Reshaping a minibinder for ferrous iron transport protein A

The target is ferrous iron transport protein A from Comamonadaceae, possibly a single domain of it, and the binder has 90 residues. Every structure and every effect on binding described here comes from computation, not experiment.

Target sequence: MTLDQWPSHVPARVRELARPSSQDLRDLVLRLTEIGFVPGEVVHIMATGLLGREPLAVRLGHTTFALRQREAQLVDVEALDAGVAGPGREWP

Starting binder: SKKEKIAKRLMKKTQKYAKKKAPEYDVSVLIGLENNTVYLFAEKDDKHPSLVLEAPFEIDEKKEKKLEKELKKLADKIIKKAKKYYEKNQ

Predicted structure:
Amino acid sequence: MTLDQWPSHVPARVRELARPSSQDLRDLVLRLTEIGFVPGEVVHIMATGLLGREPLAVRLGHTTFALRQREAQLVDVEALDAGVAGPGREWP
Amino acid sequence: SKKEKIAKRLMKKTQKYAKKKAPEYDVSVLIGLENNTVYLFAEKDDKHPSLVLEAPFEIDEKKEKKLEKELKKLADKIIKKAKKYYEKNQ
Repeated sequence: MTLDQWPSHVPARVRELARPSSQDLRDLVLRLTEIGFVPGEVVHIMATGLLGREPLAVRLGHTTFALRQREAQLVDVEALDAGVAGPGREWP
Repeated sequence: SKKEKIAKRLMKKTQKYAKKKAPEYDVSVLIGLENNTVYLFAEKDDKHPSLVLEAPFEIDEKKEKKLEKELKKLADKIIKKAKKYYEKNQ
């Protein structure tokens, strides 16, 4: 499920970022990675805008970011209780 | 709920105020009712990330005009921050 569809005030963990199909999307994905939207990070939707749930106020660590739908749909997330690693993988 | 209606009204009024005051920026106002916090974002163009200002903010049904005044002051702050930032990055 993508972050733009995730319920407010429910903690989520970043699973992966979308595979970019264009240069513009590649630039967005790189910037999201740069600011900390990487697998394993816990995020919260703190507030939403008036129209169509955008922008989203997204908390990551101690910082809050504004994400538009175009950016948020690039972030695939899962529930925190889905912390079981994928097949053949173990966390420390 | 009543707090949600008041929040939507305050967000709309404050965004309208910001647009009149500084039409060169897109200012978004988001009120988090569960965390009693307001988030203001300012953006000039499609360059990102947006500038953010967050502050404690609690809806009180009896103080809507006071809260509106507080939000306009916060809007003035984020506009000032945006002007400073975008002057530096012209």

The starting binder lays its strands against the target's. Binder L30, Y39 and F41 cover a patch around target A47, A57 and A66, while K8 and M11 on its first helix rest on target L50. Binder E34 and E54 hydrogen-bond to target H9 and T64 respectively, and binder E43 forms a salt bridge with target R68. All mutations are in the binder, and each design is compared with the template, the best sequence so far.

1. F41->Y adds a hydroxyl to a strand residue lying against target A57, F65 and A66. The calculation disfavors it. No reliable pose emerges, perhaps because this nonpolar patch cannot accommodate the extra polar group.

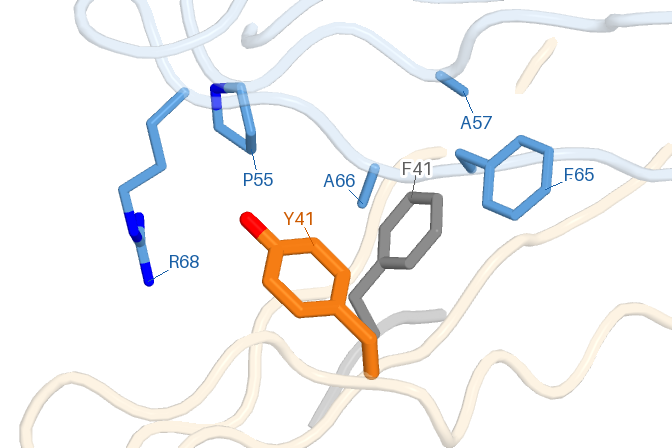
F41->Y near target A57, F65 and A66, with the old side chain gray, the new one orange and target residues blue. The close-ups each come from a single predicted structure, whose polar contacts are dashed; only those that persist from model to model count as bonds in the text.

2. K8->Y changes a helix residue resting on target L50, and V52->I a strand residue grazing target T64. Predicted binding hardly moves, so the template stays. Y8 still meets target L50 and I52 sits more fully on target T64, to no evident benefit.

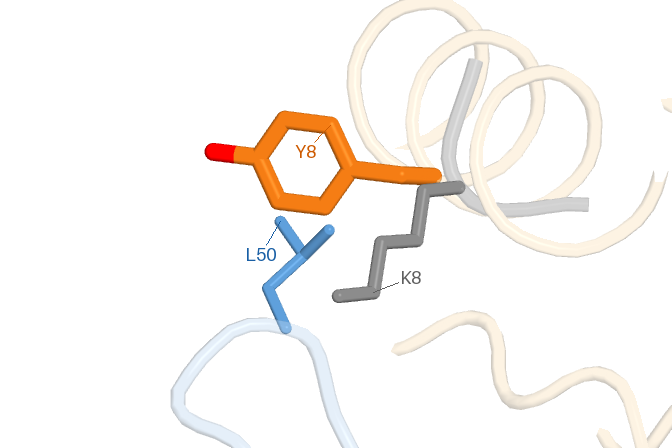
K8->Y beside target L50.

3. H48->L replaces a loop histidine that only brushes target R31 and E71. This is a predicted gain and becomes the template. Leucine settles against target L32, L67 and E71, probably filling a largely hydrophobic pocket between helix and strand that histidine left unused.

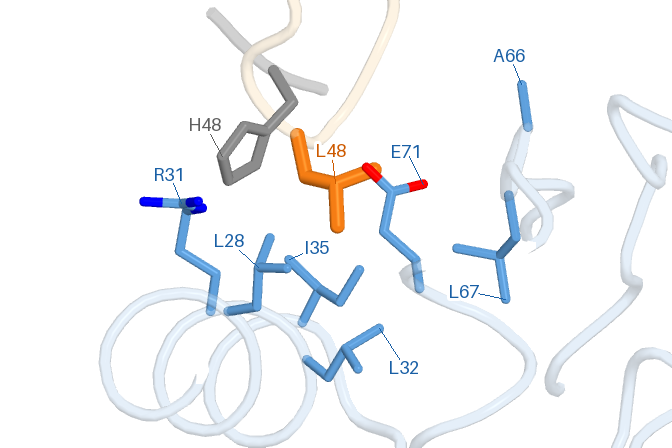
H48->L among target R31, L32, L67 and E71.

4. G32->D alters a strand position just reaching target M46 and A47, and S50->R a loop position just reaching target A66. The modelled interaction gets much stronger, and both are carried forward. D32 hydrogen-bonds to target H9. R50 hydrogen-bonds to the backbone of target A66 and forms a salt bridge with target E71, despite the nearby positive charges of target R68 and R70. Either mutation or both could be responsible.

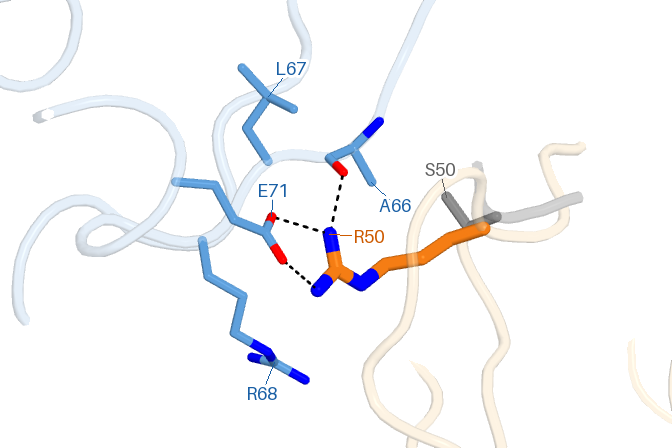
S50->R with target A66, R68 and E71.

5. R50->E reverses the charge of the residue linking to target A66 and E71. A large predicted loss follows. E50 finds a salt bridge with target R31 but gives up both of arginine's links, which suggests that those particular partners matter more than simply having an ion pair.

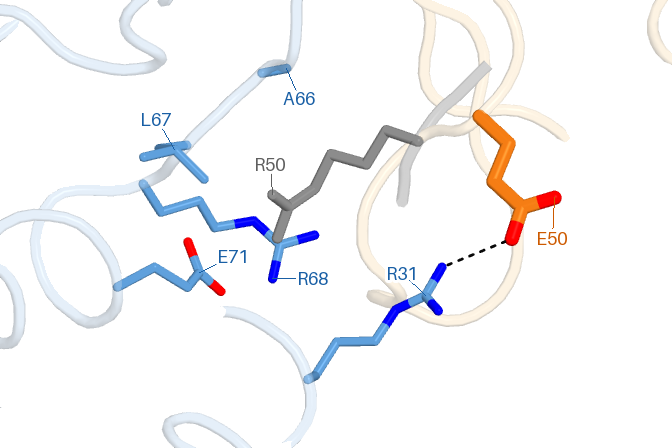
R50->E with target R31, A66 and E71.

6. L48->R changes the leucine nestled among target R31, L32, I35, L67 and E71, while R50->P changes the arginine bound to target A66 and E71. Together they are predicted to be very damaging. R48 makes no lasting contact, and P50 merely leans on target A66. Losing either anchor could account for the result.

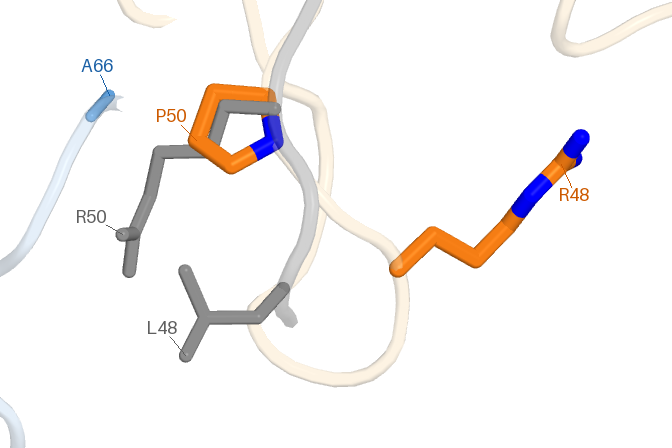
L48->R and R50->P near target A66, with the old binder laid onto the new pose.

7. D26->L replaces a loop residue salt-bridged to target R68, and L48->Q replaces the pocket leucine. The pair is predicted to diminish binding. L26 only skims target R68 and Q48 has no stable partner, so the cost may be electrostatic, hydrophobic or both.

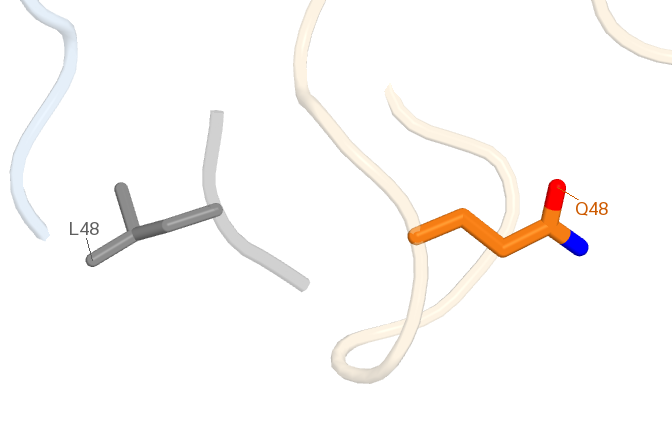
L48->Q, with the old binder laid onto the new pose and no target residue near enough to draw.

8. I31->F enlarges a strand residue grazing target A47, and E34->S shortens a loop residue hydrogen-bonded to target H9. The modelled interaction gets weaker. F31 adds no contact and S34 scarcely reaches the histidine. The missing hydrogen bond is a plausible cause, though the phenylalanine may contribute.

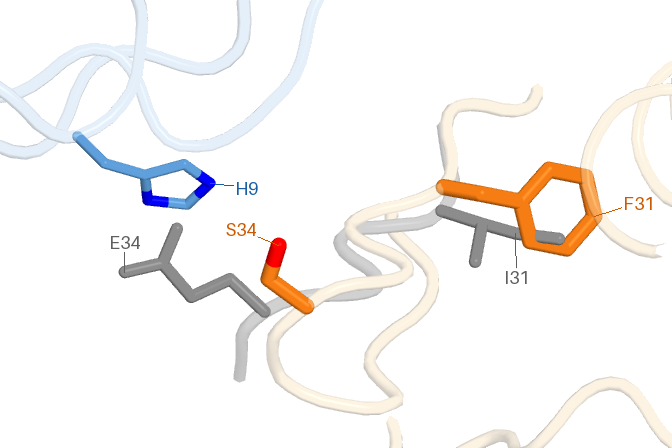
E34->S and I31->F, shown with target H9.

9. F41->V shrinks the side chain covering target P55, A57, F65 and A66, and E43->D shortens a loop residue paired with target R68. The calculation favors the combination, which becomes the template. V41 touches only target A66, and D43 keeps the salt bridge. The contacts do not explain the gain, and neither mutation can be credited alone.

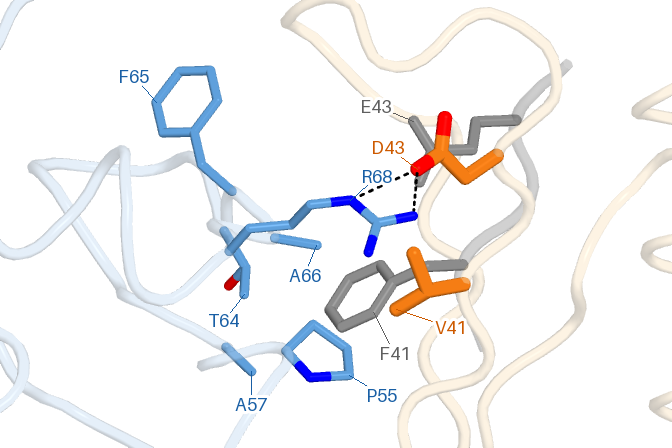
F41->V and E43->D with target P55, A57, F65, A66 and R68.

10. L48->Q now comes alone, at a residue that fills the pocket and hydrogen-bonds through its backbone to target R31. It is predicted to diminish binding sharply. Glutamine leaves the pocket and only brushes target R68, likely because its amide is poorly suited to burial among aliphatic side chains.

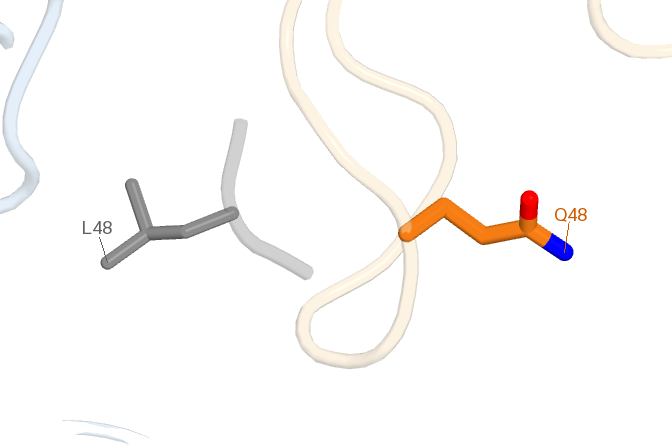
L48->Q, with the old binder superposed on the new pose and no target residue within drawing range.

11. K12->W swaps a helix lysine lying on target L50. The change is predicted to be tolerated, without displacing the template. Tryptophan touches the same leucine, which seems to offer little extra to a large ring.

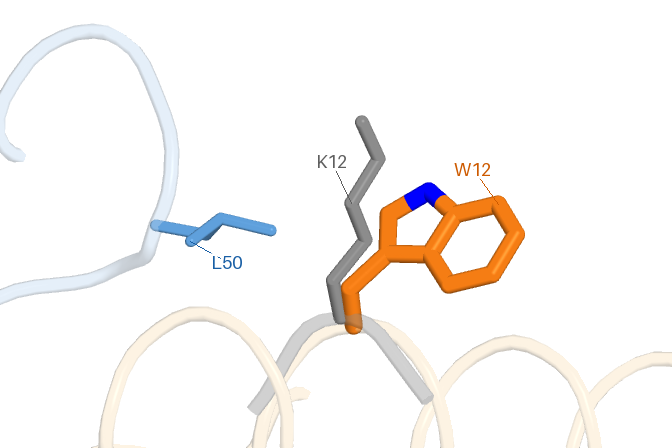
K12->W beside target L50.

12. K8->Y returns at the contact with target L50, joined by D32->V at the residue touching target H9 and M46. The result is a predicted loss. Y8 keeps its contact, while V32 trades the hydrogen bond to target H9 for packing on target A47. Since K8->Y was part of a neutral pair in design 2, suspicion falls on the valine.

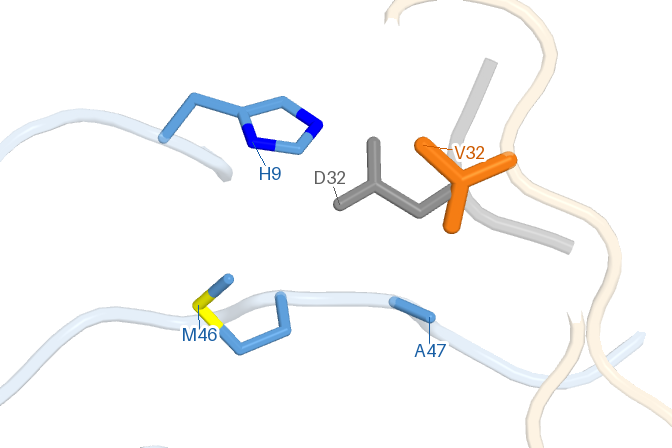
D32->V with target H9, M46 and A47.

13. L48->R, by itself, puts a charge on the residue seated against target L32, I35 and L67. The calculation strongly disfavors it. Arginine holds no steady contact, presumably because burying a positive charge beside target R31 is costly.

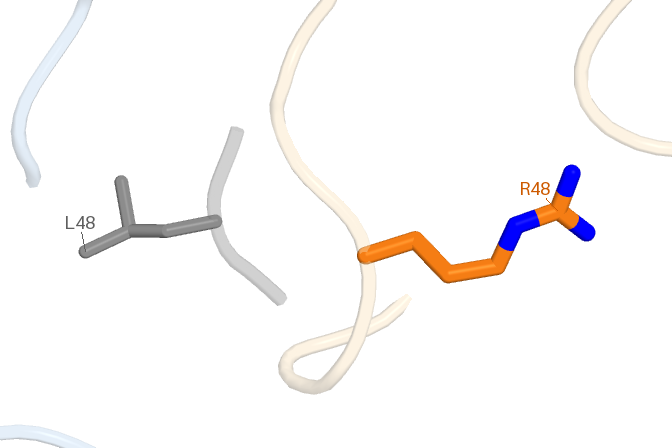
L48->R, with the old binder laid onto the new pose and no target residue close enough to show.

14. Y39->W enlarges a strand residue covering target M46, A47, A57 and T64, and R50->F replaces the arginine linked to target A66 and E71. The modelled interaction gets much weaker. W39 retains the same partners, whereas F50 lies on target A66 and R68 with neither polar link. That points to position 50, without clearing the tryptophan.

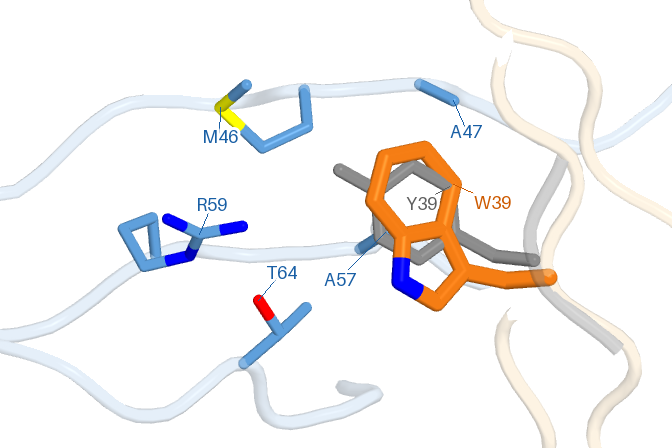
Y39->W with target M46, A47, A57 and T64.

15. P49->G removes a loop proline resting on target F65. Predicted binding is essentially unchanged, and the template stands. The glycine has no steady contact, and neighboring binder L48 trades some partners for target L28, so the proline's contact appears dispensable.

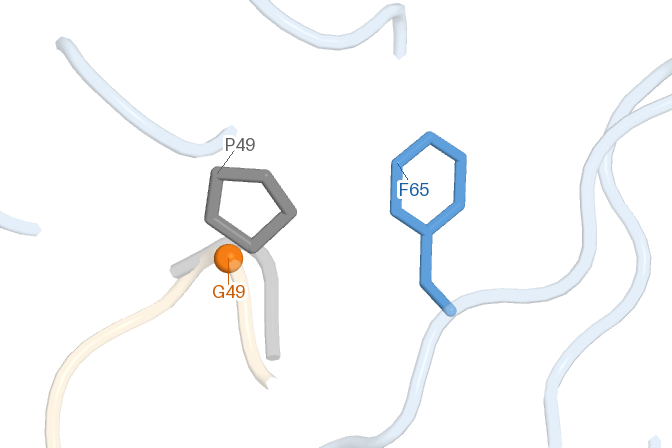
P49->G beside target F65.

16. L48->W enlarges the pocket leucine, and E54->Q neutralizes a strand residue that by now only grazes target T64. This design is predicted to be damaging. W48 keeps leucine's packing partners and hydrogen-bonds to target E71, though the backbone bond to target R31 disappears; Q54 still grazes target T64. The ring may be too bulky, but the contacts give no clear explanation.

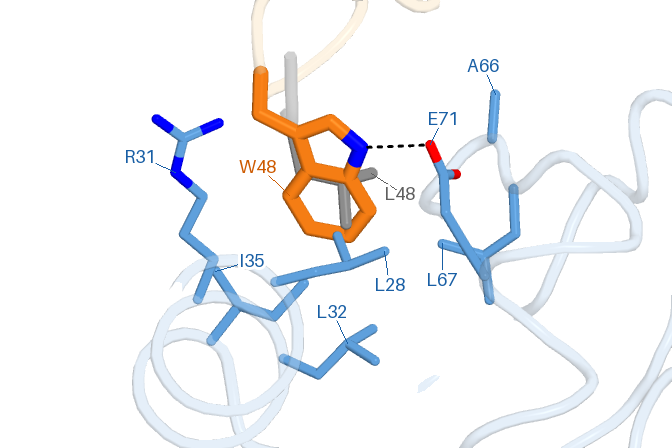
L48->W among target R31, L32, I35, L67 and E71.

17. L30->Y alters the strand residue on target A47, T48, P55 and A57, and V41->L its neighbor on target A66. The predicted loss is large. The complex has no trustworthy pose, possibly because added bulk at one or both positions keeps the strands from lying close.

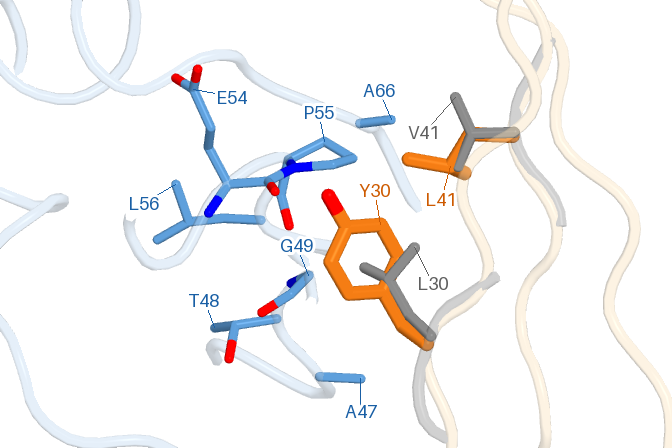
L30->Y and V41->L near target A47, P55 and A66, with the variant laid onto the earlier design's pose.

18. E34->Q takes the charge off a hydrogen-bond partner of target H9. The calculation is indifferent, and glutamate stays. Glutamine preserves the bond, suggesting that reach and hydrogen bonding matter more here than charge.

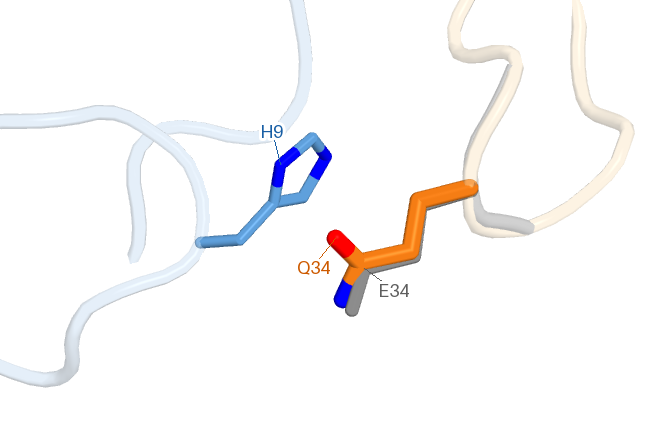
E34->Q beside target H9.

19. Q15->E changes a helix residue at the fringe of target L50, and T37->I a strand residue with no steady target contact. Both together are predicted to be tolerated, leaving the template as it is. Neither gains a partner, as might be expected outside the core of the interface.

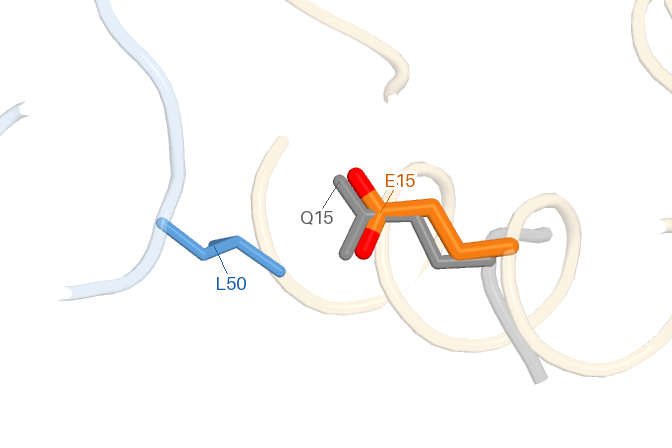
Q15->E near target L50.

The best overall is design 9, carrying G32->D, F41->V, E43->D, H48->L and S50->R. Its interface is confidently modelled, and it is predicted to bind far better than the starting binder.

Final binder: SKKEKIAKRLMKKTQKYAKKKAPEYDVSVLIDLENNTVYLVADKDDKLPRLVLEAPFEIDEKKEKKLEKELKKLADKIIKKAKKYYEKNQ

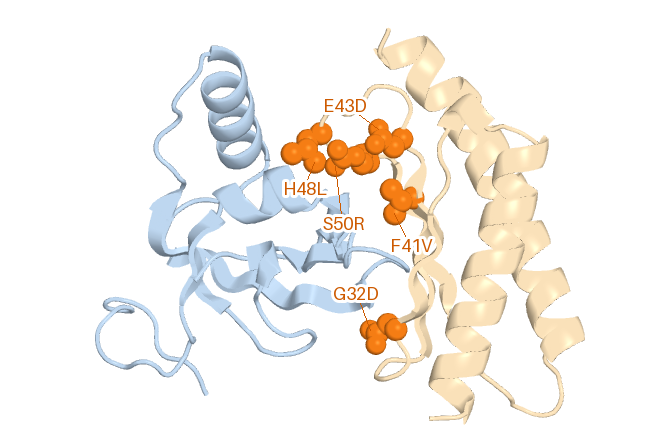
The final complex, with the target pale blue, the binder pale orange and side chains that differ from the start as orange spheres.

What does this target want? The predictions most clearly favor two anchors in one binder loop: a medium-sized hydrophobic side chain, leucine, at position 48 for the pocket at target L32, I35 and L67, and arginine at 50 to reach target E71 and the backbone of target A66. They disfavor glutamine or arginine at 48 and a negative charge at 50.

Across the strands, the favored arrangement has binder L30, Y39 and a compact V41 covering the patch around target A47, A57 and A66. Tyrosine at 41 is best avoided, as is enlarging 30 and 41 together. At the edges, the predictions favor hydrogen-bonding side chains at binder 32 and 34 for target H9, and the best design keeps acids at 26, 43 and 46 facing target R68, although their separate contributions are unresolved. Aromatic rings on the binder helix facing target L50 bring no predicted advantage.